User: My target is a PqqD family protein from unclassified Candidatus Rokubacteria: MILSKSPATAWRVIEGEAVILSLDTKVFRGLNAVGSRVWELIDGRRSVDEIVTEIVGEFEVAPEVATRDVGTFVAELLEKRLVTAAPP

The starting binder is an antibody Fv: VH: QVQLVQSGAEVKKPGSSVKVSCKASGYTFTRFAMSWVRQAPGQGLEYLGIIYPKNGDTNYNEKFKGRVTITADKSTSTAYMELSSLRSEDTAVYYCAREALSANGGTASIKVWGQGTMVTVSS VL: DVVMTQSPLSLPVTLGQPASISCRSSQSLLDSDGDNLLYWFQQRPGQSPRRLIYKASNRDSGVPDRFSGSGSGTDFTLKISRVEAEDVGVYYCMQARQTPRTFGQGTKLEIK

Co-folded model of the target and the binder:
Amino acid sequence: MILSKSPATAWRVIEGEAVILSLDTKVFRGLNAVGSRVWELIDGRRSVDEIVTEIVGEFEVAPEVATRDVGTFVAELLEKRLVTAAPP
Amino acid sequence: QVQLVQSGAEVKKPGSSVKVSCKASGYTFTRFAMSWVRQAPGQGLEYLGIIYPKNGDTNYNEKFKGRVTITADKSTSTAYMELSSLRSEDTAVYYCAREALSANGGTASIKVWGQGTMVTVSS
Amino acid sequence: DVVMTQSPLSLPVTLGQPASISCRSSQSLLDSDGDNLLYWFQQRPGQSPRRLIYKASNRDSGVPDRFSGSGSGTDFTLKISRVEAEDVGVYYCMQARQTPRTFGQGTKLEIK
């Protein structure tokens, strides 16, 4: 499944940290360094597993921790409709 | 894929300077710090310094302060290390090395290495 | 500067047997987050260094599980459970707790 940002979101990156606005709910969310990088990597070209690979390559984080935390975060984004998934 | 490709080998005379380039690709150049490390023949590794390409901030090993200058060109995604007043003991392979990022705001360190550039200083 | 002392400096080992390399720092490498800022690199003959272990005990992706790191504070160990021919090379520890970063002298691993 390939991930894309929903058209129903706005975002801005400030000093390497993303702030996301859901246009449907009008709720803002600030992201930490890893979350902000995950958000950047959601660009219609990558699966969750590919995003995890990029995160493990860039950050000092254990692969099993990244898999769990990125997976949990992406699941939350999908549930809140900030992100959509499509077949490759 | 992340790649760091360094300039070719150099032969220099004592008292001169050398400038080694490191072209980065496969990642956002300004997001990651770049370190420089050298290795004299048959010897261990010695840290020279680091640059943060986003703002150009540097930190140098005091052993080399005054002789080493590290710069970055964001438009070409290239880091440079220049060593002046060369001596025979500066003969070494010089490496650029990209830092990892910290997941928790703490410290991270070197992860990805360039292929190395041999600099030979002889009269 | 933080002094990093490796032992042994030369490590001949029989293929298939375990190997152990010690690294000791002149100051604690433990930071305020509870991380030991100690790193292990492998340099095969004629190659650039490759990171094996970050923050004392964490294997980088693609590093075989026969490599493990342990230790805390000032005393650290890299272990290879069963040495293979491809493990020949020089192993370096490095600290990132204090500037400048400093390396151990290296341990040359050879198959005897």

How does it sit on the target?

Advisor: Every structure and effect described here is computed, not measured. H: and L: mark the antibody's heavy and light chains, each numbered sequentially, and target residues have no prefix.

The antibody grips the end of a target helix, V56 to E58, and the following loop, F59 to A62. E60 is central: it forms salt bridges with L:R51 and L:K55, hydrogen bonds with L:Y39 and the H:S109 backbone, and rests against H:A100, H:A108 and L:Y54. H:L101 pairs its backbone with that of E58 and E60, while H:R98, H:K111 and L:Y54 bond to the target backbone on either side. H:R31 forms a salt bridge with E40, near the similarly charged R37.

User: The first step combines H:M34I, H:S109G and L:T99S. What happens?

Advisor: Only H:S109 has a steady target contact, its backbone bond to E60. Predicted affinity rises, and this becomes the parent sequence, the one the next step builds on. Glycine keeps the bond, and the other two positions stay out of contact. Losing the side chain may ease the fit around E60, but no single mutation can be credited.

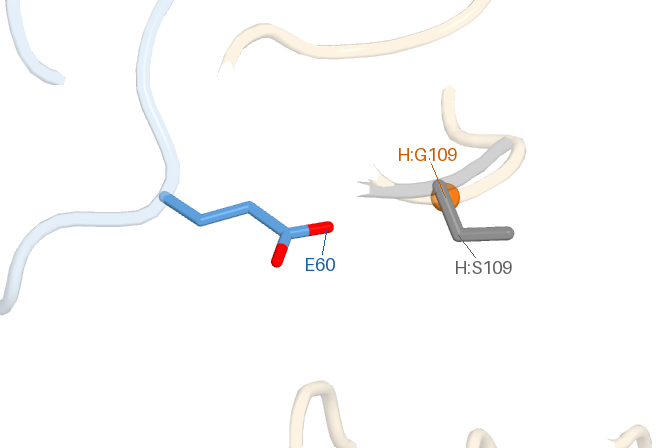
H:S109G beside E60, with the old side chain in gray, the new in orange and the target in blue. These views use one predicted model apiece and draw its polar contacts as dashes; the discussion ignores those that don't recur across predictions.

User: What about H:Y52D with H:A103E?

Advisor: H:Y52 has no lasting contact, and H:A103 grazes A33, V34 and F59. Predicted affinity is about unchanged, so the parent sequence stays. The new glutamate leans against V61 while the aspartate finds no partner, so an added contact need not bring a net gain.

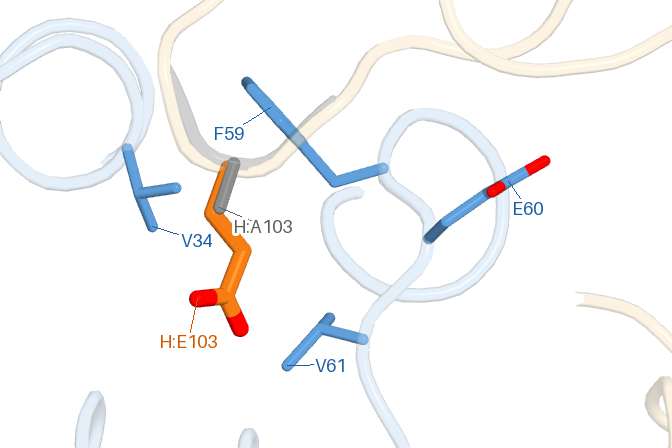
H:A103E with target residues V34, F59, E60 and V61.

User: And H:R98L with L:Y54H?

Advisor: H:R98 bonds to the G57 backbone. L:Y54 lies against E60 and bonds to the backbone of V61 and A62. Predicted affinity falls sharply, and both mutations are dropped. The variant has no reliable placement on the target. Leucine's side chain cannot hydrogen bond and histidine has less reach than tyrosine, so either could contribute.

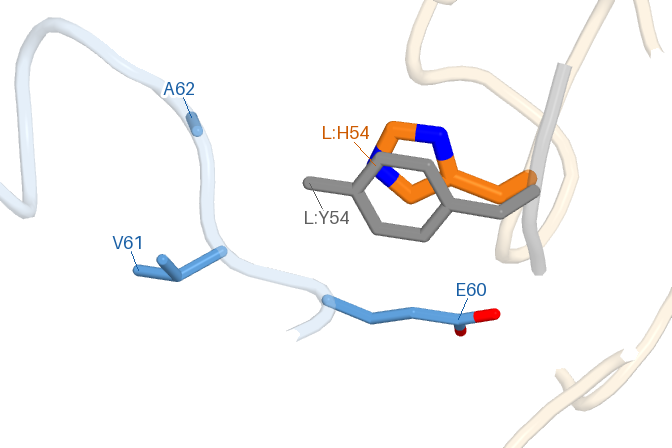
L:Y54H with target residues E60, V61 and A62.

User: How do H:S102G, H:K111Y and L:R101V fare?

Advisor: H:S102 brushes F59, H:K111 bonds to the backbone of V56 and G57, and L:R101 has no regular target partner. There is a large fall in predicted affinity, so the parent sequence stands. The binding geometry becomes uncertain. Lysine suits the exposed carbonyls at a helix end, making its loss a plausible cause, though this step does not isolate it.

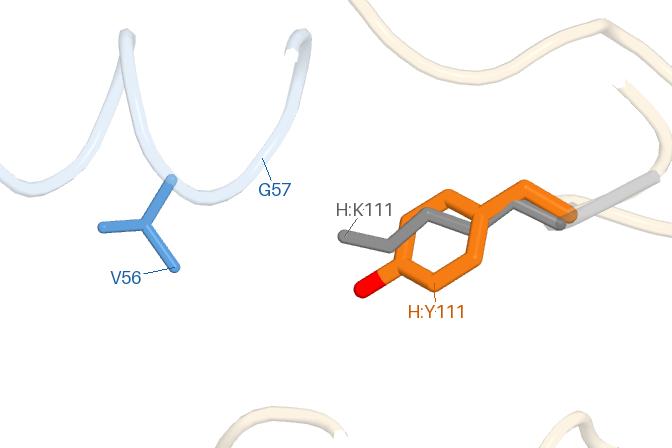
H:K111Y overlaid on the parent pose, near V56 and G57.

User: What follows from H:F32R, H:K111H and L:Y54S?

Advisor: H:F32 rests against E58, H:K111 holds the helix end, and L:Y54 holds the loop from E60 to A62. Predicted affinity falls steeply, and none is kept. No dependable complex emerges, perhaps because several supports around E60 change at once.

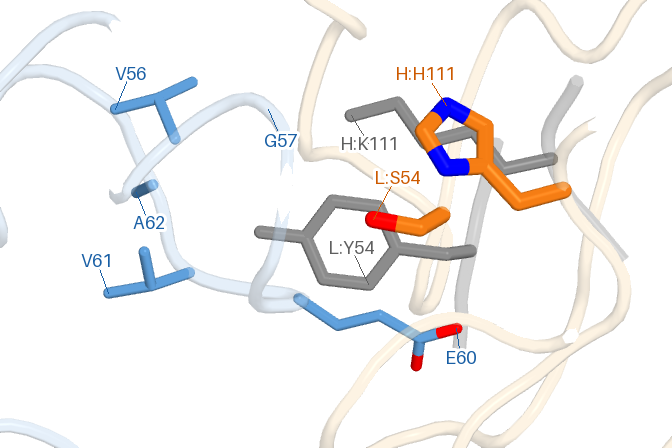
L:Y54S and H:K111H with V56, G57, E60, V61 and A62.

User: What does H:E99N do alone?

Advisor: H:E99, in CDR-H3, makes no steady target contact. Predicted affinity rises, and the mutation joins the parent sequence. Asparagine makes no such contact either. Elsewhere, H:R31 switches its salt bridge from E40 to E58, and H:R98 loses its bond to G57. Removing a negative charge may reduce repulsion from this acidic patch of the target.

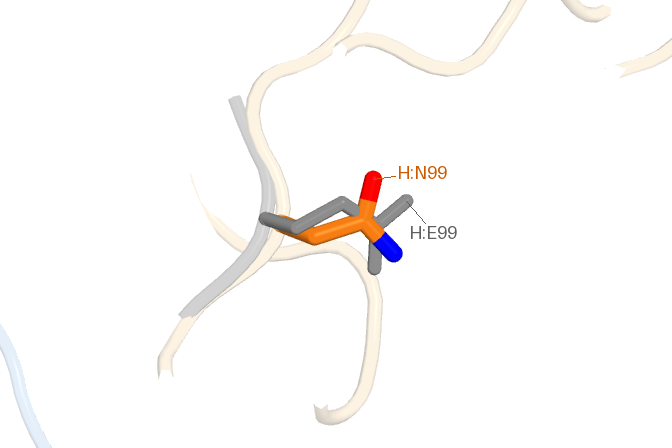
H:E99N, with no target residue near enough to draw.

User: And H:L101I?

Advisor: The leucine pairs its backbone with E58 and E60 and nestles against F59. Predicted affinity falls, so leucine stays. Isoleucine keeps these contacts, and H:R98 regains its G57 bond, so the contacts do not explain the loss. A side chain that branches closer to the backbone may fit F59 less comfortably.

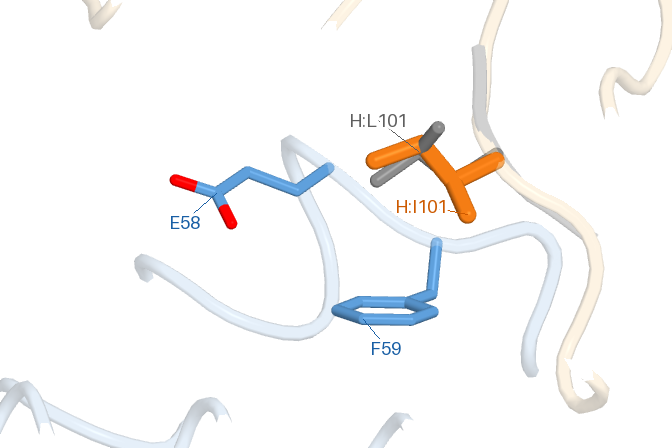
H:L101I beside target residues E58 and F59.

User: What happens with H:G109L?

Advisor: This glycine bonds to E60 through its backbone. With leucine, predicted affinity falls a long way, and glycine is retained. The antibody can no longer be placed with confidence. Since both serine and glycine allow the bond, the space beside E60 probably accepts only a small residue.

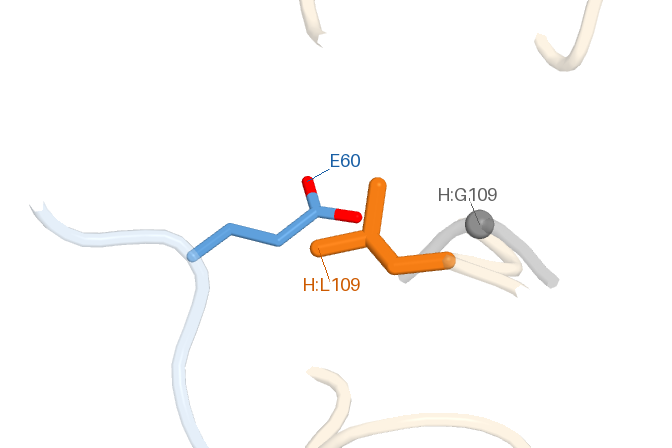
H:G109L overlaid on the parent pose, beside E60.

User: How about L:Y54K?

Advisor: The tyrosine flanks E60 and bonds to the backbone of V61 and A62. Predicted affinity falls, leaving the parent sequence unchanged. Lysine still touches E60 and bonds to V61 but misses A62, while H:R98 recovers its G57 bond. Tyrosine's rigid ring and hydroxyl probably hold the loop better than a flexible chain does, which also fits the histidine and serine variants.

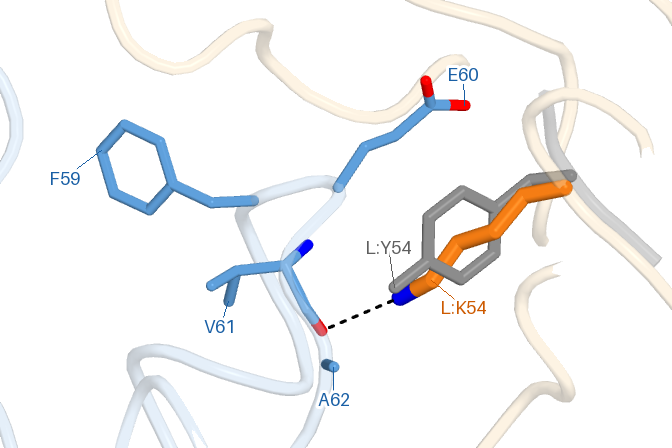
L:Y54K with target residues F59, E60, V61 and A62.

User: And H:K111S?

Advisor: The lysine bonds to the backbone of V56 and G57. Replacing it makes predicted affinity fall sharply, so it stays. Serine has no steady target contact, and a restored salt bridge between H:R31 and E40 does not compensate. This step isolates the position and suggests that the helix end needs a long, positively charged hydrogen bond donor.

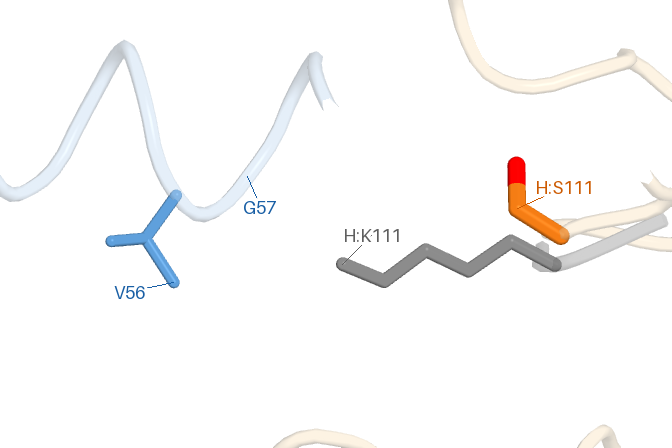
H:K111S with target residues V56 and G57.

User: What about H:A108H, H:K111L and L:K55Y together?

Advisor: H:A108 sits against E60, H:K111 caps the helix, and L:K55 touches E60 only lightly in this parent. Predicted affinity falls heavily, and the set is discarded. The modelled arrangement is too uncertain to give new contacts. Losing H:K111 could be enough, though larger rings may also crowd E60.

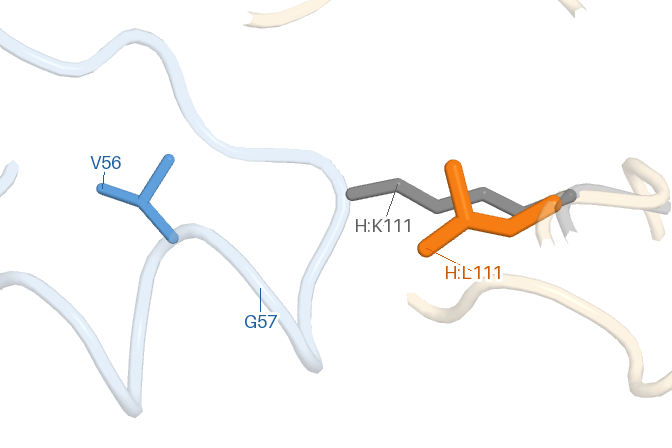
H:K111L overlaid on the parent pose, near V56 and G57.

User: What comes of H:R31H, H:F32L and L:Y39N?

Advisor: H:R31 lies against R37 and forms a salt bridge with E58, H:F32 contacts E58, and L:Y39 both touches and hydrogen bonds to E60. The result is a fall in predicted affinity, so none carries forward. Histidine bonds to R37 but lacks the salt bridge, leucine still meets E58, and asparagine scarcely reaches E60. H:T28 gains a bond to R37, and H:R98 replaces H:K111 in bonding to G57. The weaker hold on the glutamates may outweigh the new bonds.

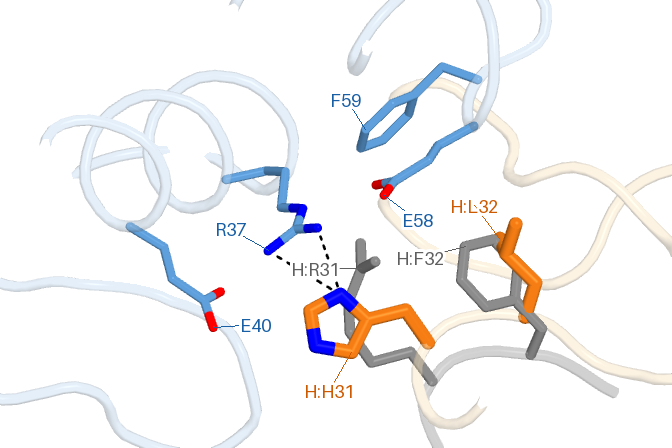
H:R31H and H:F32L with R37, E40, E58 and F59.

User: And H:F32R with H:L101A?

Advisor: H:F32 contacts E58, while H:L101 lies against F59 and pairs with the neighbouring backbone. Predicted affinity falls far below that of the parent sequence, which is kept. No trustworthy binding mode appears. Alanine would remove much of the hydrophobic contact with F59, but the arginine may share responsibility.

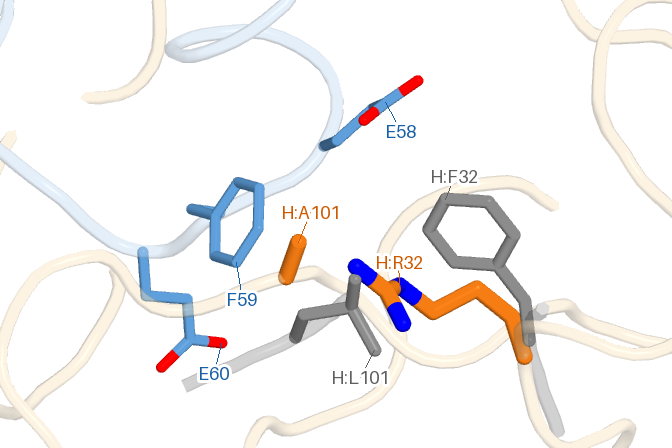
H:L101A and H:F32R overlaid on the parent pose, with E58, F59 and E60.

User: What do L:A96N and L:R101P do?

Advisor: Both are in CDR-L3, and neither original residue steadily touches the target. Predicted affinity rises, and both enter the parent sequence. The new residues also stay out of contact, while H:R31 moves its salt bridge from E58 back to E40. The contacts offer no clear explanation, although an indirect effect on loop shape is possible.

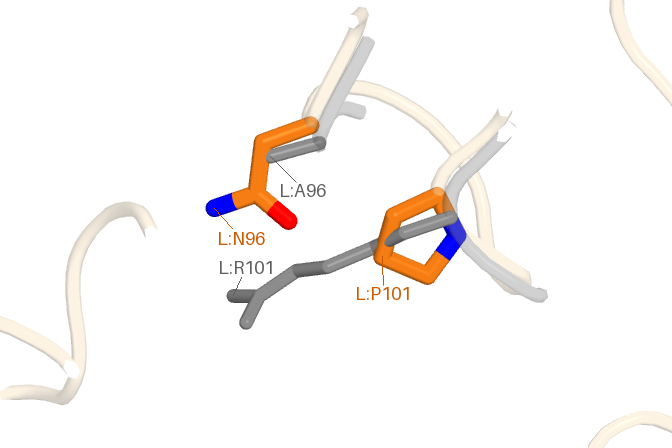
L:A96N and L:R101P, with no target residue close enough to show.

User: How about H:R31Y with H:A103F?

Advisor: H:R31 rests against R37 and pairs with E40, and H:A103 skims A33, V34, F59 and V61. Predicted affinity falls greatly, and the pair is set aside. Where this variant sits is unclear. The tyrosine cannot form the salt bridge and the phenylalanine may be too bulky, but their effects cannot be separated.

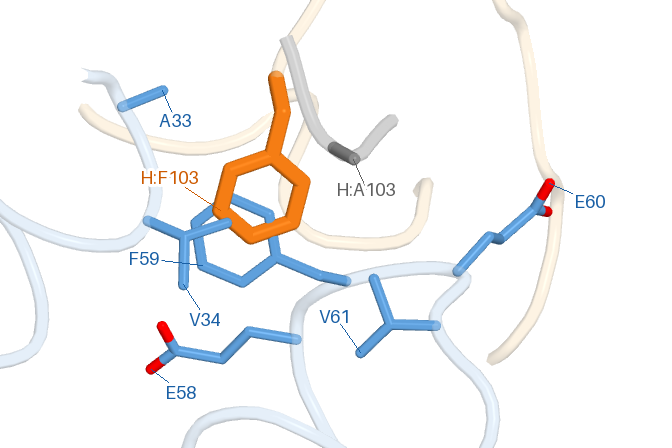
H:A103F overlaid on the parent pose, with A33, V34 and E58 through V61.

User: Which design comes out best overall?

Advisor: It is the one carrying H:M34I, H:E99N, H:S109G, L:A96N, L:T99S and L:R101P: VH: QVQLVQSGAEVKKPGSSVKVSCKASGYTFTRFAISWVRQAPGQGLEYLGIIYPKNGDTNYNEKFKGRVTITADKSTSTAYMELSSLRSEDTAVYYCARNALSANGGTAGIKVWGQGTMVTVSS VL: DVVMTQSPLSLPVTLGQPASISCRSSQSLLDSDGDNLLYWFQQRPGQSPRRLIYKASNRDSGVPDRFSGSGSGTDFTLKISRVEAEDVGVYYCMQNRQSPPTFGQGTKLEIK

Its predicted affinity is far above that of the starting design, and its interface is modelled with moderate confidence. Of the mutated residues, only H:G109 steadily touches the target.

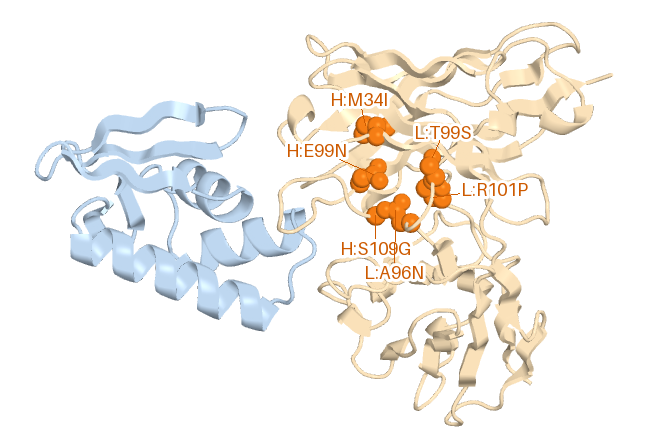
The whole final complex, with the target pale blue, the binder pale orange and side chains that differ from the start as orange spheres.

User: So what does this target want from a binder?

Advisor: The predictions favor a snug pocket for E60, with positive charge from L:R51, a hydrogen bond from L:Y39, and small residues at H:A100, H:A108 and H:G109. They also favor holding the target's exposed backbone, with lysine at H:K111 for the helix end, tyrosine at L:Y54 for V61 and A62, and leucine at H:L101 to pair with E58 and E60 while lying against F59. Single mutations support the choices at H:L101, H:G109, H:K111 and L:Y54. The case for H:R31, H:F32, H:R98, L:Y39 and L:K55 is less direct, since they change only in combination, and the roles of L:R51 and H:A100 rest on modelled contacts alone.

For higher predicted affinity, avoid bulk at H:G109, a negative charge at H:N99, and even similar replacements for H:L101. The predictions favor keeping the direct contacts and varying the residues just behind them.